# Mutating a minibinder against a bacterial DUF4258 protein

The target, a DUF4258 domain-containing protein: MINHILSLIDNNEYYITQHAHIEMYEELYTIEDVILGIKNGEIIEQYPEHKRGPCCLISGKTNKNRPIHIVTTTTQEKLIIITVYEPTKPKWISPTKRG

The starting binder, 79 residues long: NDEIRMYNFPVAKSGIQVMLAEHDGKYYLEIVDKKGNVRVYELTEEQKERAMREIERAKEEEAQGKPFDVERFLREVLR

Here is the predicted structure of the unmutated complex.
């Protein structure tokens, strides 16, 4: 799963939803922050029944050590970044643990 | 269609990010400054092609040690 995601990134086969794009601006993440977060992150949840097909939640960090969560598709021929946000309380008591 | 194709272009030591977004047949130039402020310009197809050429020029100039001049870049793209 993660190797497929990384392959799509290396081939520039990634897209972002309008929702995730707006979230990047609101949270002050660049696309490089998102890509780095995916590359150094770990899959912490899976959503096999998502309307866009199977997706997962990746928890990673930016170059400035800022935590970042990325929801992305897992099995498609292109990587679709669906949601981007900073994990914060109360929903997240740590970057990898729900409240 | 809510999918945006993103093209991220490295801007060496400036701290400024230049992105090209493609959505529904339209192109947008997005500039993020060092403080995170975003400027967005809708581009014509000609301006998008100029943006691609100016990015390649900036990559070549960076390889030669020249600093990125964002205001010149914008003038050339938005001409």

The site includes a target strand running from Y14 to T17, with I80, R52 and K78 nearby, and a helical surface bearing H21, Y25, I31 and E32. The binder's first strand pairs with that target strand, and its other strands face the helices.

Every structure and effect on binding described here comes from computation, not experiment. Mutations are always in the binder, and each mutant is built on and compared with the incumbent, the best design so far.

## The first strand and the adjoining sheet

What does E3->P/E30->M/G36->A do? It is disfavored by the calculation, which cannot place it reliably. Binder E3 had salt bridges to target R52 and K78, and binder E30 had hydrogen bonds to target H21 and Y25. Neither replacement suits those roles, and proline can disrupt a strand, but the blame cannot be divided.

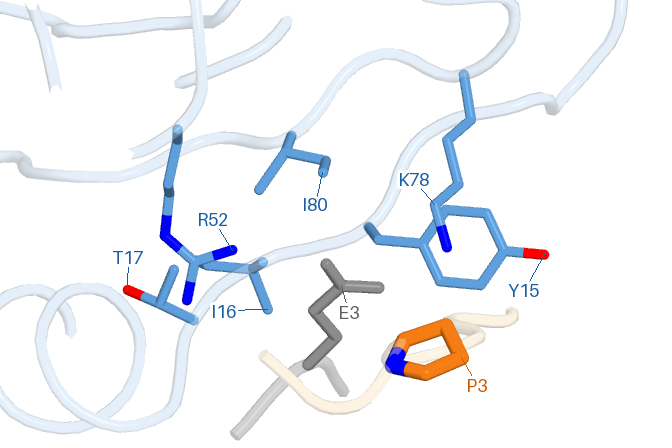
E3->P overlaid on the earlier pose near target R52 and K78, with the old side chain gray, the new one orange and target residues blue. In every panel, a dashed line is a polar contact in that particular model; the text follows the consensus of the predictions, so the two can differ.

How does E3->K/M6->F fare? Computed binding goes down, and the binder's position becomes uncertain. Lysine brings a positive charge toward target R52 and K78, while phenylalanine puts a rigid ring where methionine fitted against target I16, H21 and I31. Repulsion or crowding could be responsible.

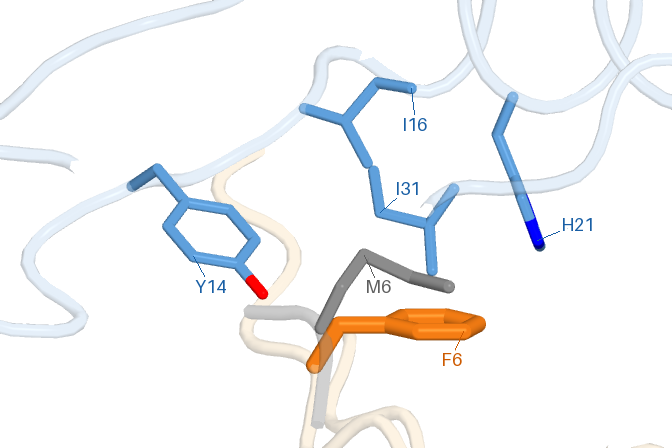
M6->F overlaid on the earlier pose beside target Y14, I16, H21 and I31.

What about E3->L/A21->I? The pair is predicted to strengthen binding and becomes the incumbent. Binder L3 gives up the salt bridges to pack against target T17 and I80, and binder M6 gains packing and backbone hydrogen bonding with target Y14. Covering nonpolar surface may be worth more than exposed charge pairs, although binder I21, with no lasting target contact, could also contribute.

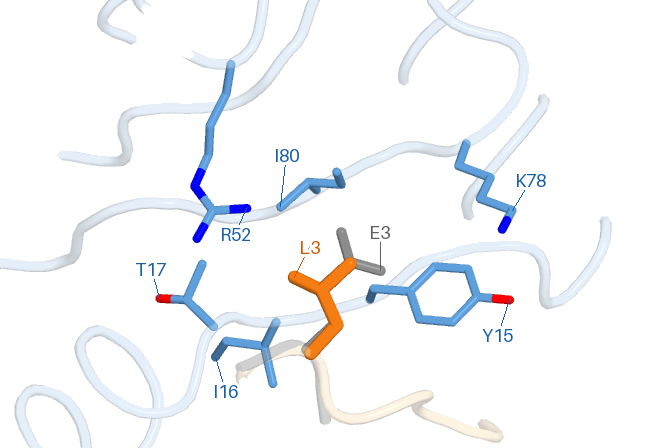
E3->L among target T17, R52, K78 and I80.

What follows from N8->L/E30->H? It is predicted to weaken binding, and no dependable complex emerges. Binder N8 had lain against target Y14, with a backbone hydrogen bond to target N12. Leucine changes that neighborhood, while histidine may not reproduce glutamate's bonds to target H21 and Y25.

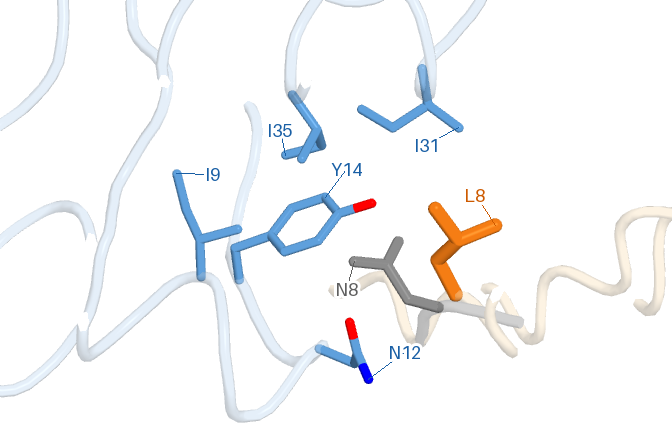
N8->L near target N12, Y14 and I31.

How is M6->Q/N8->Q/Q17->Y judged? It is strongly disfavored by the calculation, with no trustworthy placement. Binder M6 had covered target Y14, I16 and I31, a greasy patch that probably suits a polar amide poorly. The mutant also alters binder N8 and removes the glutamine that hydrogen-bonded to the backbone of target E32.

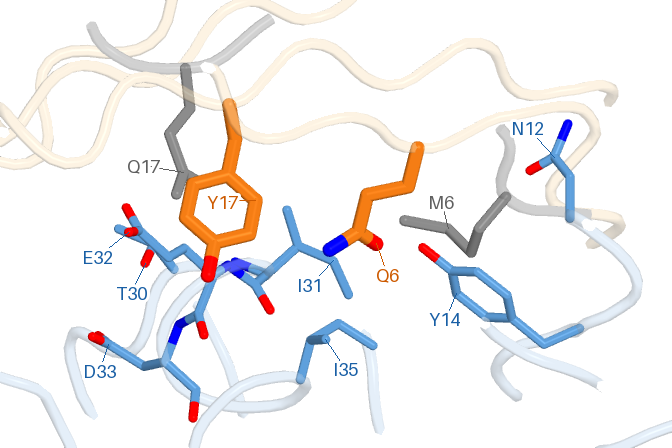
M6->Q and Q17->Y overlaid on the earlier pose near target Y14, T30, I31 and E32.

And M6->V/Y7->L/V18->I? Computed binding goes up, and all three are kept. Valine, well suited to strands, holds on to target Y14 and I16 but leaves target I31, which binder F9 now meets along with target E32. Binder L7 loses tyrosine's contact with target N12, and binder I18 has no steady partner. A smaller residue at position 6 may let the strand settle differently.

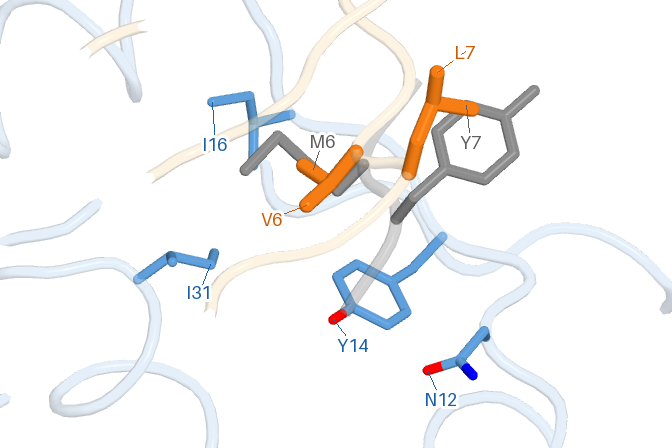
M6->V and Y7->L beside target N12, Y14, I16 and I31.

## Positions outside the contact surface

What happens with P10->F/D33->S? It is favored by the calculation and takes over as incumbent. Neither position touches the target consistently, before or after, but binder V11 now packs against target T30. Removing proline may regularize the first strand, an indirect explanation that the contacts cannot confirm.

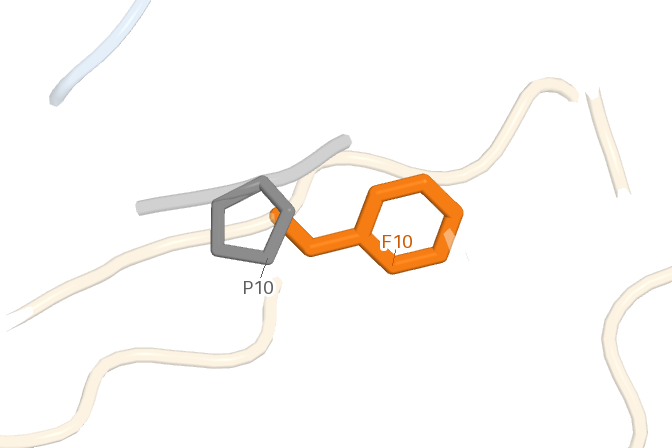
P10->F, with no target residue close enough to draw.

Where does I21->S/E45->K/A63->K lead? Computed binding falls sharply, and the complex is no longer well defined. None of these residues had a steady target partner, so lost contacts offer no explanation. Serine in place of a hydrophobic strand residue might loosen the binder's own fold.

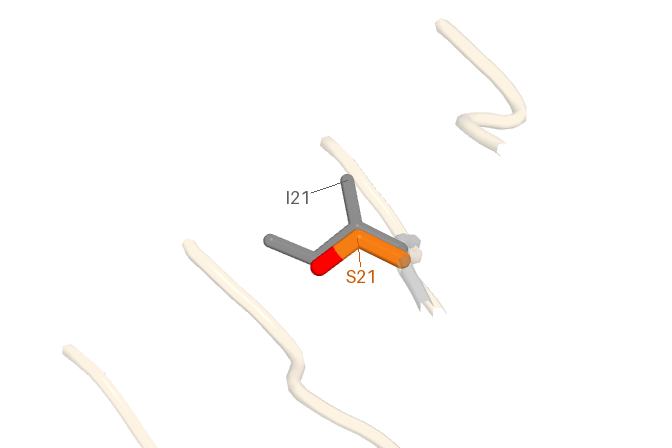
I21->S overlaid on the earlier pose, with no target residue close enough to draw.

## The N-terminus and the target's helices

What is the effect of D2->S/I4->L/F9->Y? It is predicted to weaken binding greatly. Serine loses aspartate's salt bridge to target R52, and leucine keeps its backbone pairing with target I16 but stops packing against it. Binder N1 and H23 also lose hydrogen bonds to target Q18. Binder Y9 preserves phenylalanine's contacts, so suspicion falls mainly on the N-terminal mutations.

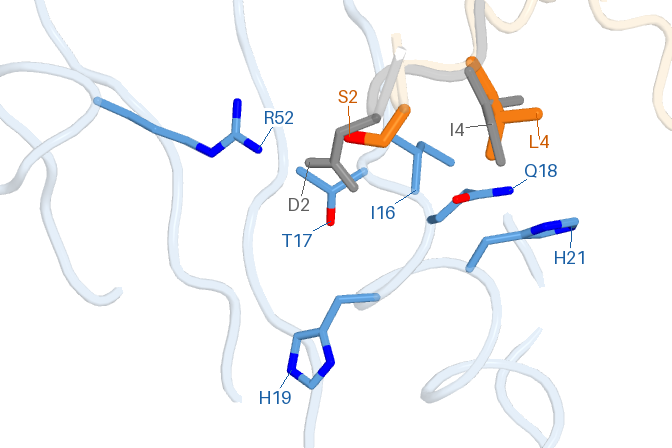
I4->L and D2->S near target I16, Q18, H21 and R52.

How does D2->Y/Q17->Y/E30->Q compare? The calculation strongly disfavors it. Binder Y2 packs against and hydrogen-bonds to target R52 without a salt bridge, and binder N1 lets go of target Q18. Binder Q30 still bonds to target H21 and Y25 but no longer packs on the latter. Binder Y17 adds packing on target I31, yet the lost acidic charges may matter more.

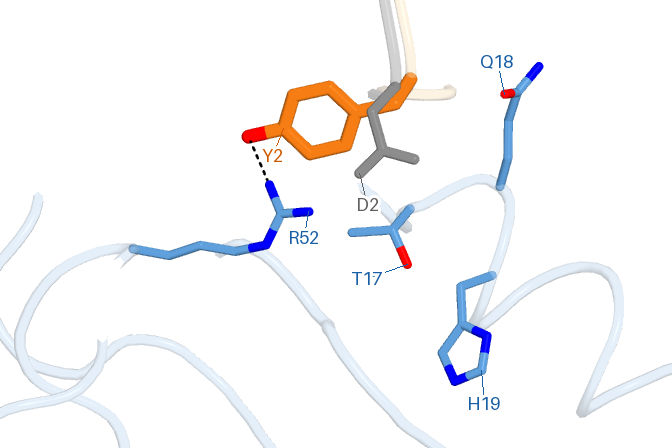
D2->Y beside target T17, Q18 and R52.

What comes of Q17->G/E30->Y? Computed binding goes down. Glycine abandons target T30 and the hydrogen bond to the backbone of target I31. Tyrosine rests against target H21 and Y25 without glutamate's hydrogen bonds. New packing by binder M19 and H23 apparently does not compensate.

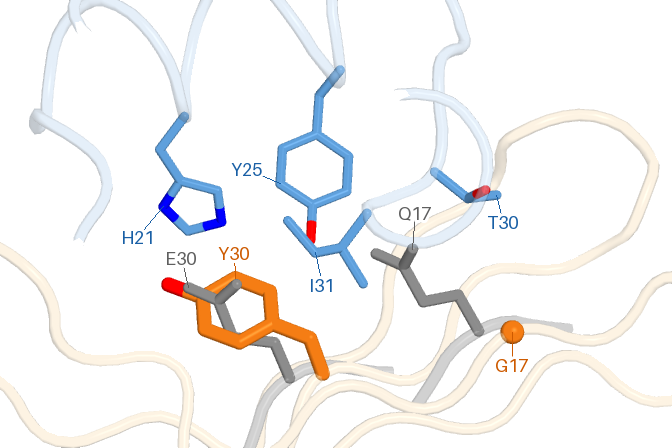
E30->Y and Q17->G facing target H21, Y25, T30 and I31.

## The pairing with the target strand

What if L3->E/V6->M restores two starting residues? The mutant is disfavored by the calculation. Binder E3 recovers its salt bridges to target R52 and K78 but loses target T17 and I80, while binder M6 trades target I16 for I31. This fits a preference for nonpolar packing at position 3, though the two reversions are not separated.

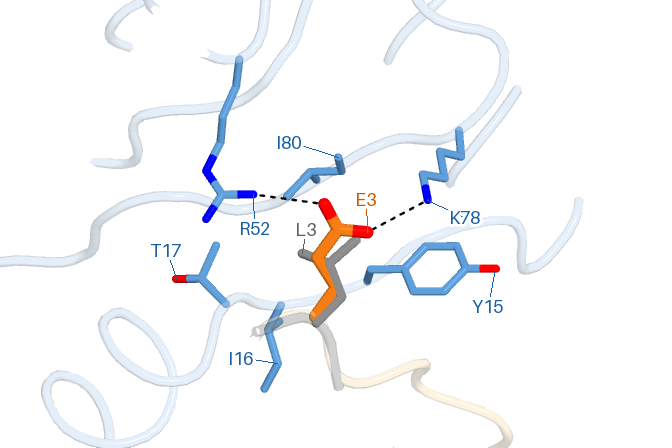
L3->E among target T17, R52, K78 and I80.

How does L3->F/I4->L perform? It is predicted to weaken binding. Phenylalanine keeps target Y15, T17 and I80 and also reaches target R52, while binder L4 retains isoleucine's partners. The contacts do not explain the decline, though side-chain shape might.

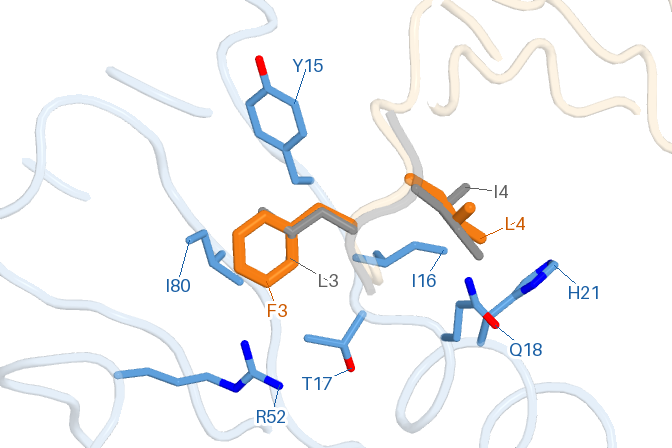
L3->F and I4->L against target Y15, I16, T17, H21 and I80.

What about L3->G/K35->R? Computed binding drops steeply. Glycine only grazes the target strand and leaves target I80, and binder N1 and D2 lose backbone hydrogen bonds to target Q18. Position 35 merely brushes target L28 either way, so a missing side chain and a floppier strand at position 3 are the likelier cause.

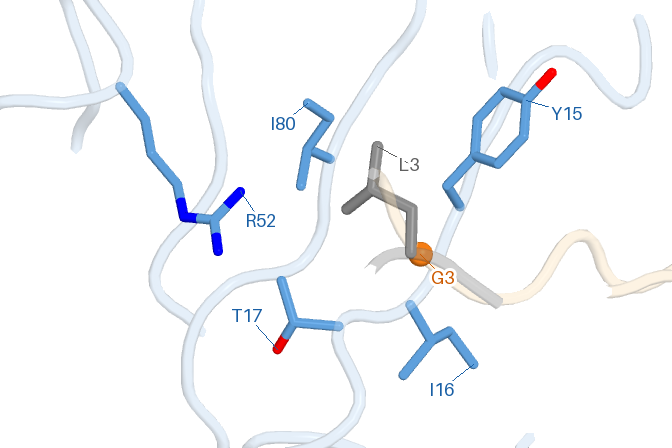
L3->G beside target Y15, T17 and I80.

What does D2->E/R5->H/G36->K bring? It is predicted to weaken binding substantially. Binder E2 keeps the salt bridge to target R52 but loses contact with target T17, and binder H5 replaces a salt bridge to target E13 with a hydrogen bond. Binder K36 pairs with target D33 and packs against target T30, while binder F9 and V11 lose their packing. The new charge pair may come at the price of a shifted sheet.

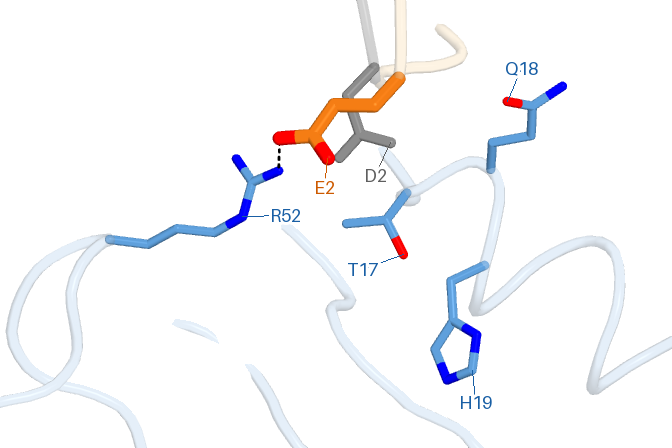
D2->E near target T17, Q18 and R52.

How is L3->D/I4->V rated? It is heavily disfavored by the calculation. Aspartate forms a salt bridge to target R52 but gives up target T17 and I80. The shorter valine keeps target I16 but no longer reaches target Q18 or H21. Hydrogen bonds from binder N1 and H23 to target Q18 also vanish, suggesting that this whole end loosens.

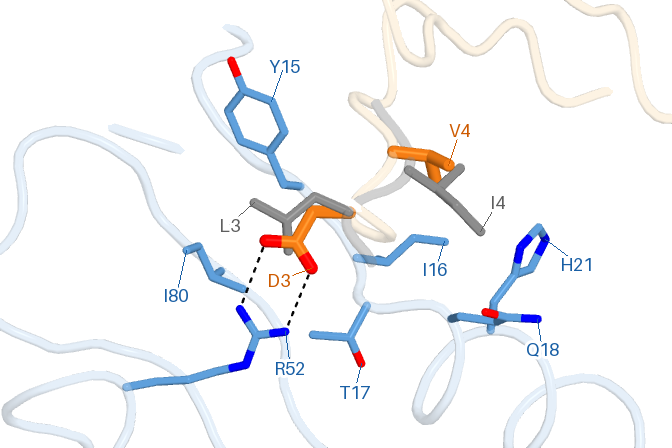
L3->D and I4->V near target I16, T17, Q18, H21, R52 and I80.

## The binder's body and the ends of its first strand

What results from Y41->F/E45->K/F68->L? Computed binding goes up, making this mutant the incumbent. These positions, in the binder's fourth strand, helix and a loop, have no steady target contact in either form, so the gain is unexplained. E45->K also appeared in a strongly disfavored mutant, a reminder that a group's outcome need not apply to each member.

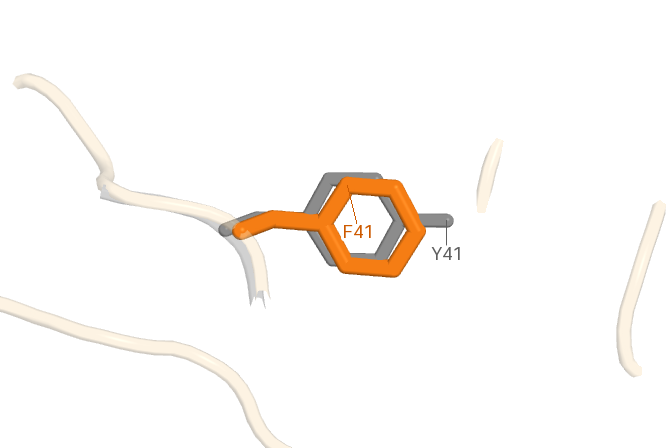
Y41->F, with no target residue close enough to draw.

What does L3->I/V11->G do? It is predicted to weaken binding. Isoleucine keeps target Y15 and T17 but misses target I80. Glycine swaps valine's packing on target T30 and E32 for a backbone hydrogen bond to the latter, and binder Q17 loses its bond to target I31. Added contacts from binder V6 and F9 seem not to cover these losses.

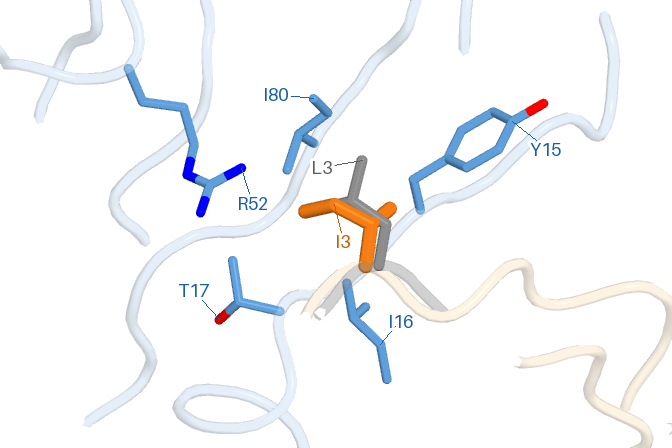
L3->I beside target Y15, T17 and I80.

## The interface as a whole

The best design carries E3->L/M6->V/Y7->L/P10->F/V18->I/A21->I/D33->S/Y41->F/E45->K/F68->L. Its computed binding is far stronger than the starting binder's, and its interface is modelled with confidence.

Its sequence: NDLIRVLNFFVAKSGIQIMLIEHDGKYYLEIVSKKGNVRVFELTKEQKERAMREIERAKEEEAQGKPLDVERFLREVLR

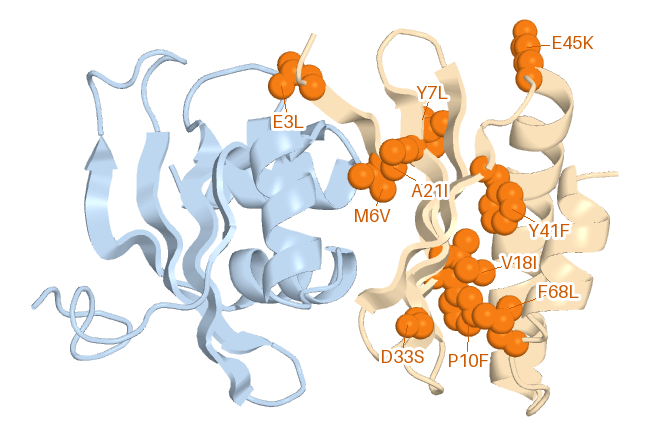
The final complex, with the target pale blue, the binder pale orange and side chains that differ from the start as orange spheres.

The predictions favor a binder strand paired with the target backbone at I16 and Q18. Along it they favor aspartate at position 2 for target R52, leucine at 3 for target Y15, T17 and I80, and isoleucine at 4 for target I16, Q18 and H21. A compact nonpolar residue at 6 suits target Y14, with binder F9 covering target I31 and I35, and binder V11 meeting target T30 and E32.

On the helical surface, they favor glutamate at binder position 30, hydrogen-bonded to target H21 and Y25, and glutamine at 17, reaching the backbone of target I31. Binder V32 and V38 add nonpolar packing around target Y25.

The calculations argue against charge, proline or glycine at position 3, polar or aromatic residues at 6, and replacing binder D2, I4, Q17 or E30. Because every mutant combines mutations, these preferences are inferences, and some predicted gains arise away from any direct contact.